Scientist: The target is Regulation of nuclear pre-mRNA domain-containing protein 2: HSAAGGSLESTLNRKLQNVTNTMDSIQGLSTWCIDNKKYHSVIVRHWIKCLRKSDASHRLNLLYLANDVIQNCKRKNAIVYRTAFAEVLPDAFHSNRAARRTDHASYSCFCGSSGKCGHG

The starting nanobody, numbered sequentially along its chain, is: QVQLQESGGGLVQPGGSLRLSCAASGRTRSNDLMSWFRQAPGKEREFVATALWGGDFAFYADSVQGRFTVSRDNAKNTVYLQMNSLKPEDTAVYYCAIERLRKDGPPVAYWGQGTQVTVSS

The predicted pose of the binder on its target:
Amino acid sequence: HSAAGGSLESTLNRKLQNVTNTMDSIQGLSTWCIDNKKYHSVIVRHWIKCLRKSDASHRLNLLYLANDVIQNCKRKNAIVYRTAFAEVLPDAFHSNRAARRTDHASYSCFCGSSGKCGHG
Amino acid sequence: QVQLQESGGGLVQPGGSLRLSCAASGRTRSNDLMSWFRQAPGKEREFVATALWGGDFAFYADSVQGRFTVSRDNAKNTVYLQMNSLKPEDTAVYYCAIERLRKDGPPVAYWGQGTQVTVSS
Repeated sequence: HSAAGGSLESTLNRKLQNVTNTMDSIQGLSTWCIDNKKYHSVIVRHWIKCLRKSDASHRLNLLYLANDVIQNCKRKNAIVYRTAFAEVLPDAFHSNRAARRTDHASYSCFCGSSGKCGHG
Repeated sequence: QVQLQESGGGLVQPGGSLRLSCAASGRTRSNDLMSWFRQAPGKEREFVATALWGGDFAFYADSVQGRFTVSRDNAKNTVYLQMNSLKPEDTAVYYCAIERLRKDGPPVAYWGQGTQVTVSS
């Protein structure tokens, strides 16, 4: 059990609030998230909180951020983010979930089958 | 450069189901977001759902969560929206969109022409 320090959470919240809709901004924050992968749970928890409070425009920025982190995390040795996002995002496909789901209880973050993401 | 064509709309009774398709032609990129939006008469266009990379994750508007499922077939450049337990409030023109980041400017959006969904007794 390690919570991120207050300065990390404060820094993270500012970065999430300030990310803009350019590729450079999105990819810069994505790189920061990957560089700080040991705080993945804190990062994703604050991401979903910020997402829920955001207007439509900023919500899109945060979705771009998640998309970039998820798509690059395997290549950049940060695969833990796929599990972290699975805890807060619903699955897009349900057809093969029973066969390949990690069975950490039947959790689901936002709709009845979560929570657990498979790889590919 | 990217063209989007929705299909699968129609008239359905409350509680029924429809599956919408959005086929993309032209050049897509791995960091594009492919999303569904809808617009009811007299209202602003509103977000419905996004499939994230590889189709493994989705984000939904609260009003449709649990009832709608988005999926993506990357080989066909096609996004689907499975709509179950439809309500009259779901009546709208449904649009699919690709939103593409640029290096240092705002994203470019590509929209389909829309497909009408009507939920009525």

All structures and binding changes here are computational predictions, not measurements.

The first step is P106K in the binder's CDR3, where the proline only grazes the target's Asn21. What happens?

Colleague: The nanobody is predicted to bind much more weakly. Lys106 finds no steady partner, and as the pose shifts, binder Glu99 and Arg100 lose backbone hydrogen bonds to target Tyr64. Proline's rigidity may have helped position the loop.

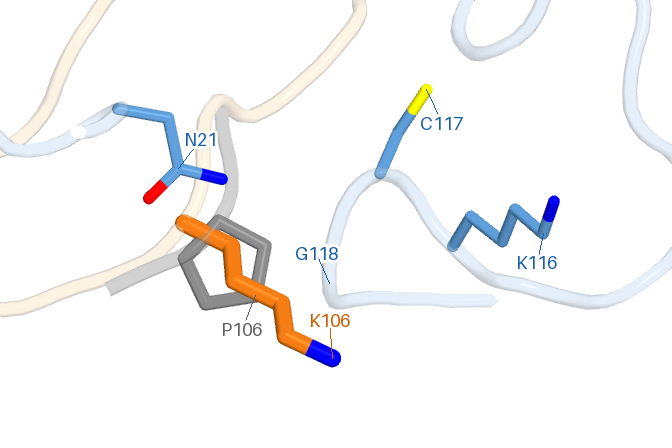
P106K with the old binder overlaid on the new pose, showing the old side chain in gray, the new in orange, and target Asn21, Lys116, Cys117 and Gly118 in blue. Here and below, any dashes link polar atoms that lie close in one sampled model; some don't hold up in repeat predictions, and the text doesn't count them.

Scientist: Back on the starting design, what about N31L with R102Y? Asn31 in CDR1 brushes target Met23, Tyr64, Asn67 and Gln71, while Arg102 in CDR3 makes a backbone hydrogen bond with Met23.

Colleague: This pair is predicted to bind more weakly. Leu31 packs against target Gln27 and Asp68, and Tyr102 keeps the backbone bond. Those polar neighbours may suit leucine poorly, but the two mutations can't be separated.

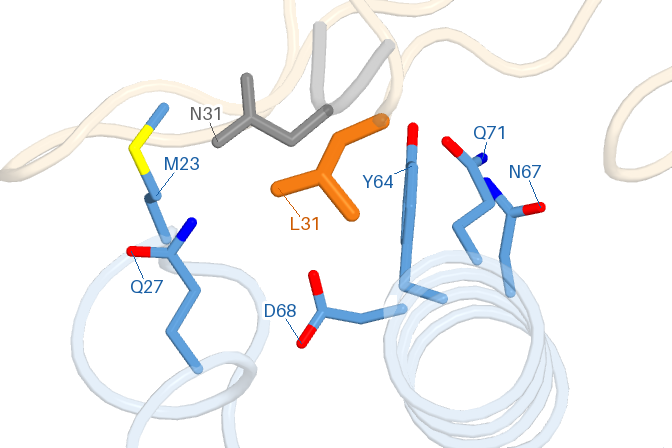
N31L with target Met23, Gln27, Tyr64, Asn67, Asp68 and Gln71.

Scientist: And W53S in CDR2? The tryptophan rests on target Gln71 and has a backbone hydrogen bond with Asn67.

Colleague: It is predicted to bind more tightly and becomes the current lead. Ser53 keeps that bond, packs against target Ile70 and hydrogen-bonds to Arg82. A small polar side chain probably fits this partly polar spot better than a bulky ring.

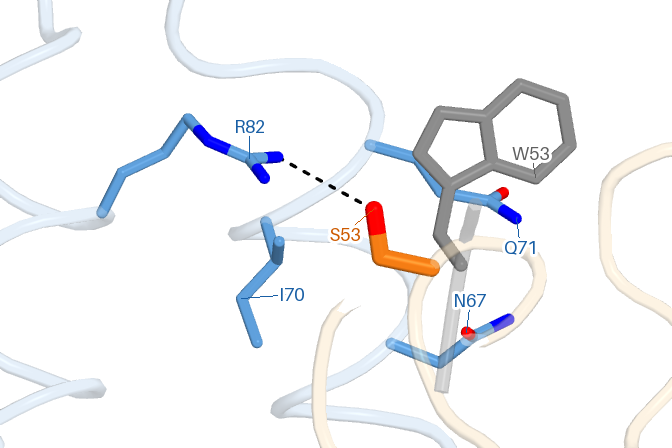
W53S with target Asn67, Ile70, Gln71 and Arg82.

Scientist: Next come D56W and A58F, also in CDR2. Asp56 forms a salt bridge with target Arg82, and Ala58 pairs backbones with Pro90.

Colleague: Compared with the current lead, that is predicted to bind far more weakly. Trp56 lies against Arg82 but can't pair with its charge, and Phe58 has no lasting contact. Either loss could be responsible.

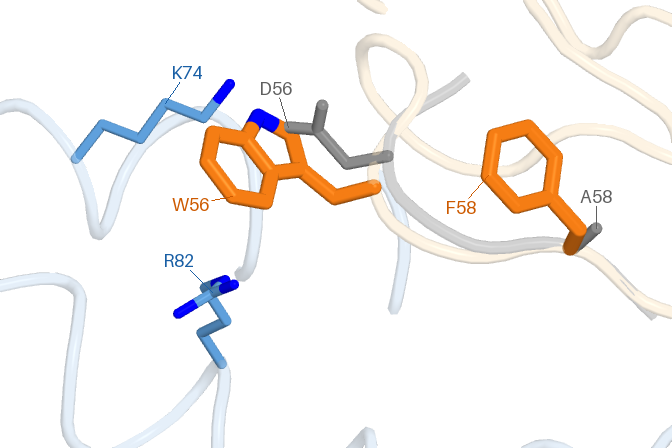
D56W and A58F near target Lys74 and Arg82, with the old binder overlaid.

Scientist: How does L33I fare? This CDR1 leucine packs against target Leu63, Tyr64 and Asn67.

Colleague: The isomer is predicted to bind much more weakly. Ile33 keeps Leu63 and Tyr64 but trades Asn67 for Phe110, and binder Phe59 and Tyr60 lose earlier contacts. Branching nearer the backbone may change how the nanobody seats.

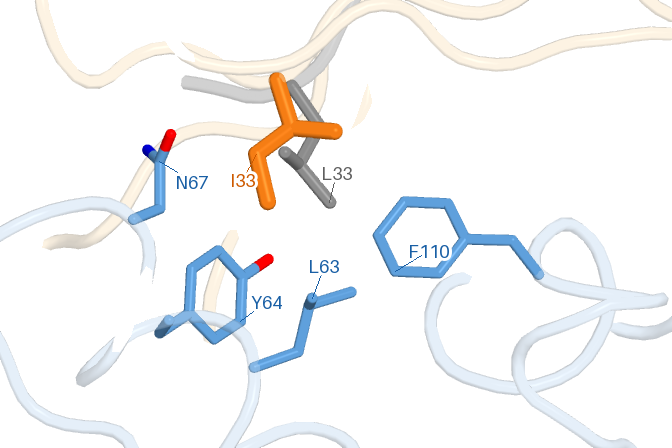
L33I with target Leu63, Tyr64, Asn67 and Phe110, and the old binder overlaid.

Scientist: What about F57T? The CDR2 ring touches target Ile70, Arg82, Phe85, Ala86 and Leu89.

Colleague: With threonine, it is predicted to bind far more weakly. Of those partners only Leu89 remains, and the pose moves. Threonine seems too small to cover this mostly hydrophobic patch.

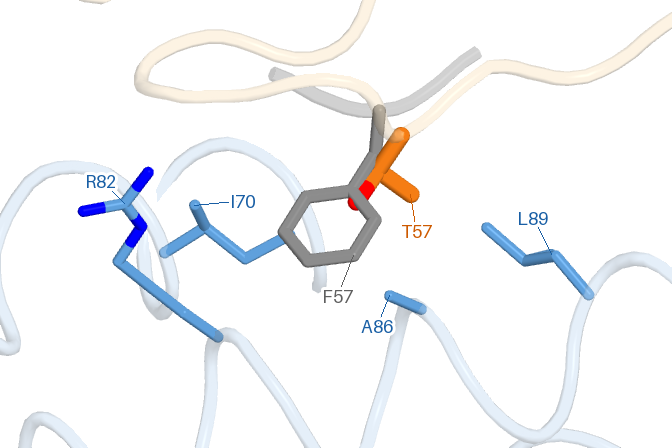
F57T with target Ile70, Arg82, Ala86 and Leu89, and the old binder overlaid.

Scientist: Then S30G with P107F? Ser30 in CDR1 has a backbone hydrogen bond with target Gln71, and Pro107 in CDR3 sits against Asn21.

Colleague: Together they yield a design predicted to bind much more weakly. Gly30 only skims Gln71, and Phe107 settles on nothing. Added flexibility in one loop or added bulk in the other could explain it.

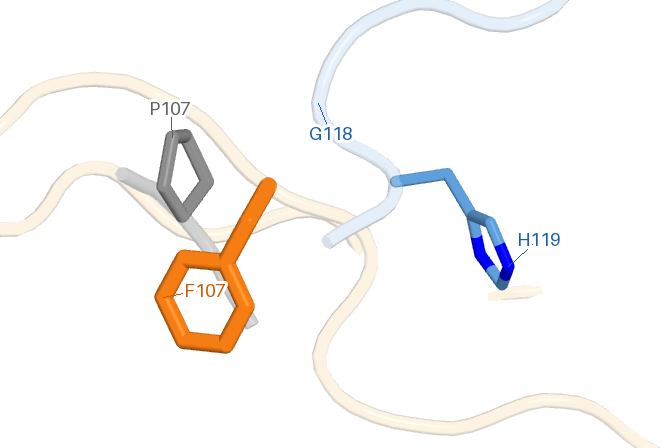
P107F near target Gly118 and His119, with the old binder overlaid.

Scientist: Take R100L with K103R in CDR3. Arg100 has a backbone hydrogen bond with target Tyr64, and Lys103 forms a salt bridge with Asp24.

Colleague: That version is predicted to bind far more weakly. Arg103 preserves the salt bridge, but Leu100 hardly reaches Tyr64, and some CDR2 packing is lost. Position 100 looks the likelier cause, though it isn't tested alone.

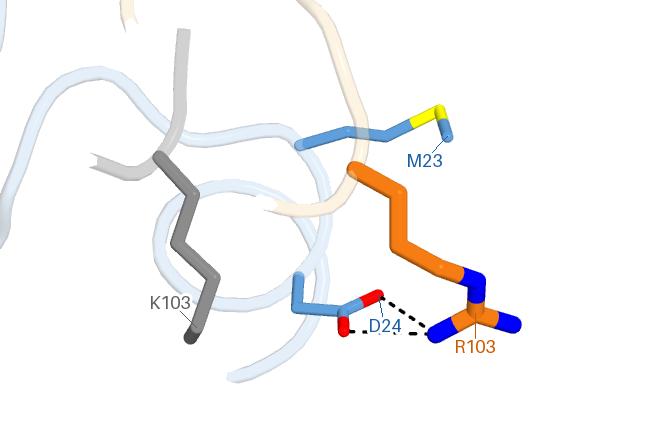
K103R with target Met23 and Asp24, and the old binder overlaid.

Scientist: What does V108E do? This CDR3 valine has no steady contact with the target.

Colleague: The glutamate variant is predicted to bind more weakly. It makes no steady contact either, although the pose shifts. The contacts don't explain this result.

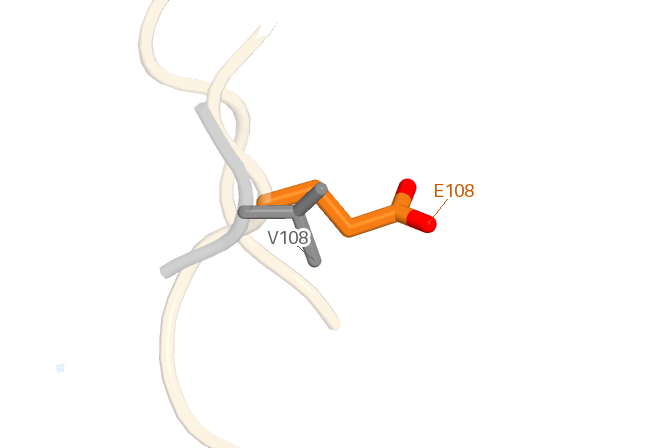
V108E with the old binder overlaid and no target residue close enough to draw.

Scientist: And F59P in CDR2, where the ring packs against target Leu51, Leu63 and Leu89?

Colleague: It is predicted to bind about as tightly, so the current lead stays. Pro59 touches target Leu63 and Phe93, while binder Leu52 picks up Leu89 and Tyr60 gains a backbone bond with Pro90. These may offset the missing ring.

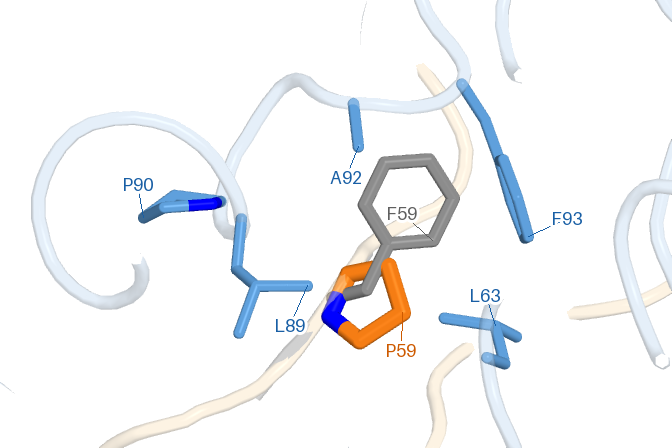
F59P with target Leu63, Leu89, Pro90, Ala92 and Phe93, and the old binder overlaid.

Scientist: How about F57N, replacing the ring that spans target Ile70, Arg82, Phe85, Ala86 and Leu89?

Colleague: The result is predicted to bind much more weakly. Asn57 still touches Ile70, Ala86 and Leu89, and hydrogen-bonds to the Ala86 backbone. That bond apparently can't replace the lost nonpolar surface.

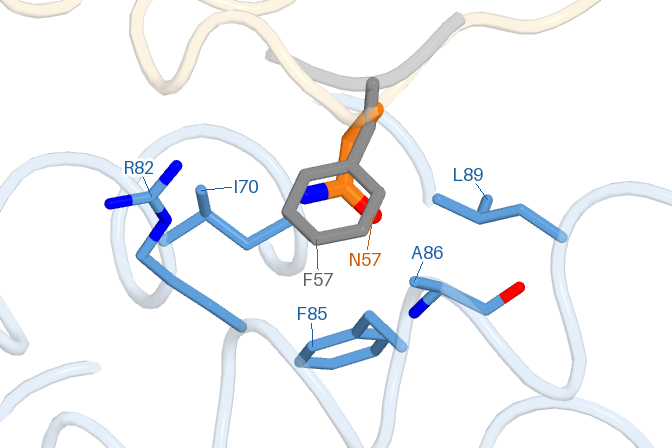
F57N with target Ile70, Arg82, Phe85, Ala86 and Leu89, and the old binder overlaid.

Scientist: And F57I, against that same patch?

Colleague: It too is predicted to bind far more weakly. Ile57 reaches target Ile70, Ala86 and Leu89 but, like threonine and asparagine, misses Arg82 and Phe85. Hydrophobicity alone seems insufficient without the ring's reach and flat face.

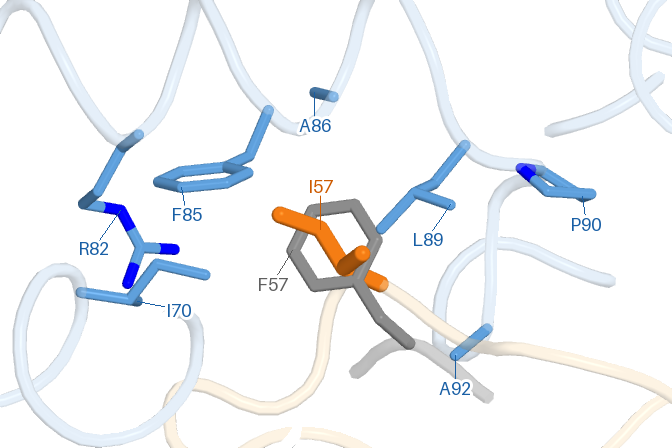
F57I with target Ile70, Arg82, Phe85, Ala86, Leu89, Pro90 and Ala92.

Scientist: What happens with L52Y? This CDR2 leucine leans on target Leu63.

Colleague: The nanobody is predicted to bind much more weakly, and in a different pose. Tyr52 hydrogen-bonds to the Leu63 backbone and packs against target Asn67. Accommodating its hydroxyl may force the rearrangement.

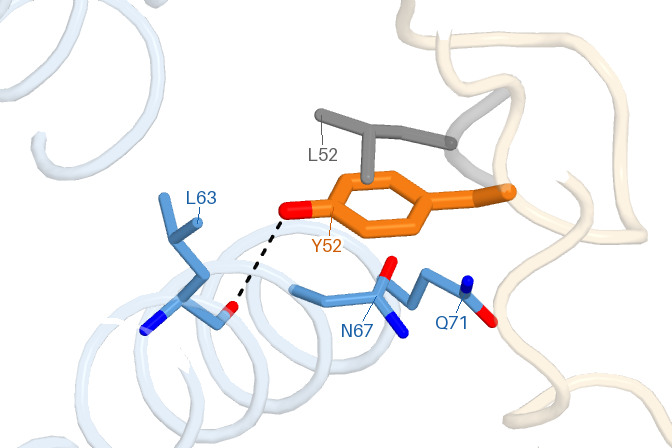
L52Y with target Leu63, Asn67 and Gln71, and the old binder overlaid.

Scientist: And P107S alone, replacing the CDR3 proline that sits against target Asn21?

Colleague: This one is predicted to bind more tightly and takes over as the current lead, carrying W53S along. Ser107 merely brushes target Leu60, but binder Asn31 and Leu33 gain backbone bonds with Tyr64, while Arg100 loses its own. The benefit is probably indirect, with a freer loop letting the nanobody resettle.

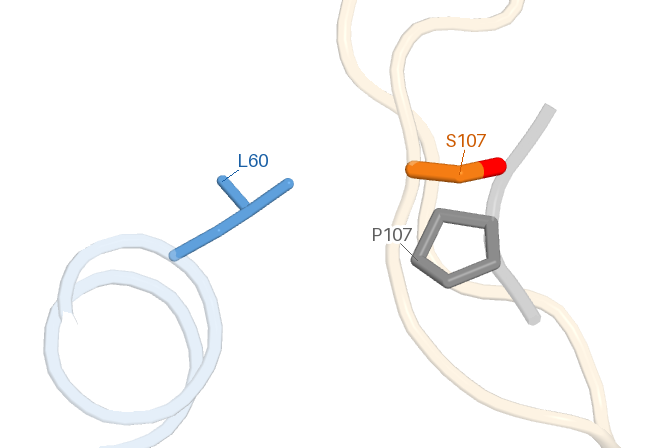
P107S with target Leu60, and the old binder overlaid.

Scientist: From there, what about L52F with P106G? Leu52 now only grazes target Leu63, Asn67, Ile70 and Leu89, while Pro106 packs against Asn21, Ile26, Leu60, Asn61 and Tyr64.

Colleague: The combination is predicted to bind more tightly, so both mutations are kept. Phe52 packs against all four of the leucine's neighbours plus target Ala66, whereas Gly106 just brushes Asn21. A ring without tyrosine's hydroxyl plausibly fills this largely nonpolar space, and glycine may let CDR3 adjust where lysine didn't. Neither mutation can be credited alone.

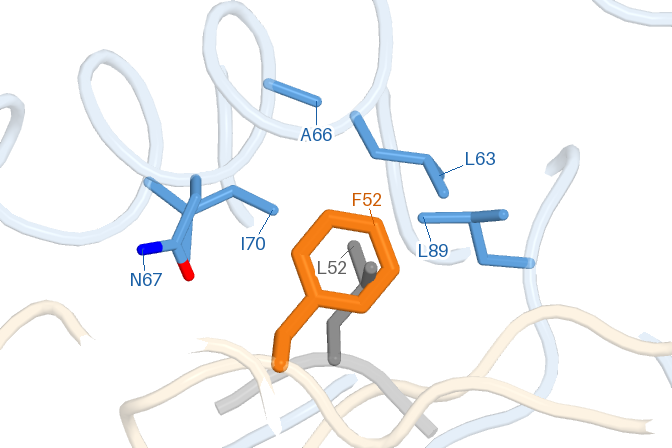
L52F with target Leu63, Ala66, Asn67, Ile70 and Leu89.

Scientist: Which design is best overall?

Colleague: The one carrying L52F, W53S, P106G and P107S. It is predicted to bind much more tightly than the start, with a confidently modelled interface. Its sequence is: QVQLQESGGGLVQPGGSLRLSCAASGRTRSNDLMSWFRQAPGKEREFVATAFSGGDFAFYADSVQGRFTVSRDNAKNTVYLQMNSLKPEDTAVYYCAIERLRKDGGSVAYWGQGTQVTVSS

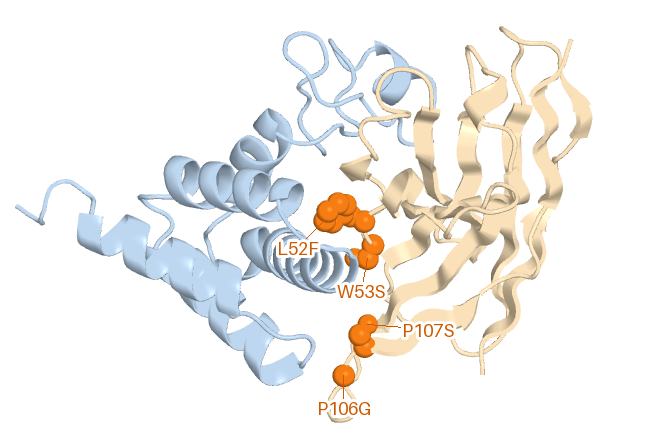
The final complex, with the target pale blue, the binder pale orange and side chains that differ from the start as orange spheres.

Scientist: So what does this target want from a binder?

Colleague: The predictions favor hydrophobic coverage of its helices. The clearest requirement is binder Phe57, spanning target Ile70, Arg82, Phe85, Ala86 and Leu89. Beside it, the best design places Phe52 over Leu63, Ala66 and Ile70, and Leu33 against Leu63, Tyr64 and Asn67. Binder position 59 is more forgiving, accepting phenylalanine or proline.

Around that core, they favor a small polar Ser53, which ends up hydrogen-bonded to target Asn67 and Gln71, and keeping Asp56 paired with Arg82 and the Ala58 backbone with Pro90. In CDR3, Arg100 and Leu101 engage target Tyr64, as does Ser107 in the final pose, with small residues favored at 106 and 107.

They argue against smaller, nonaromatic side chains at binder position 57, isoleucine at 33, tyrosine at 52, lysine at 106 and glutamate at 108. Bulky rings at 56, 58 and 107 also look unfavorable, though those appear only in paired mutations.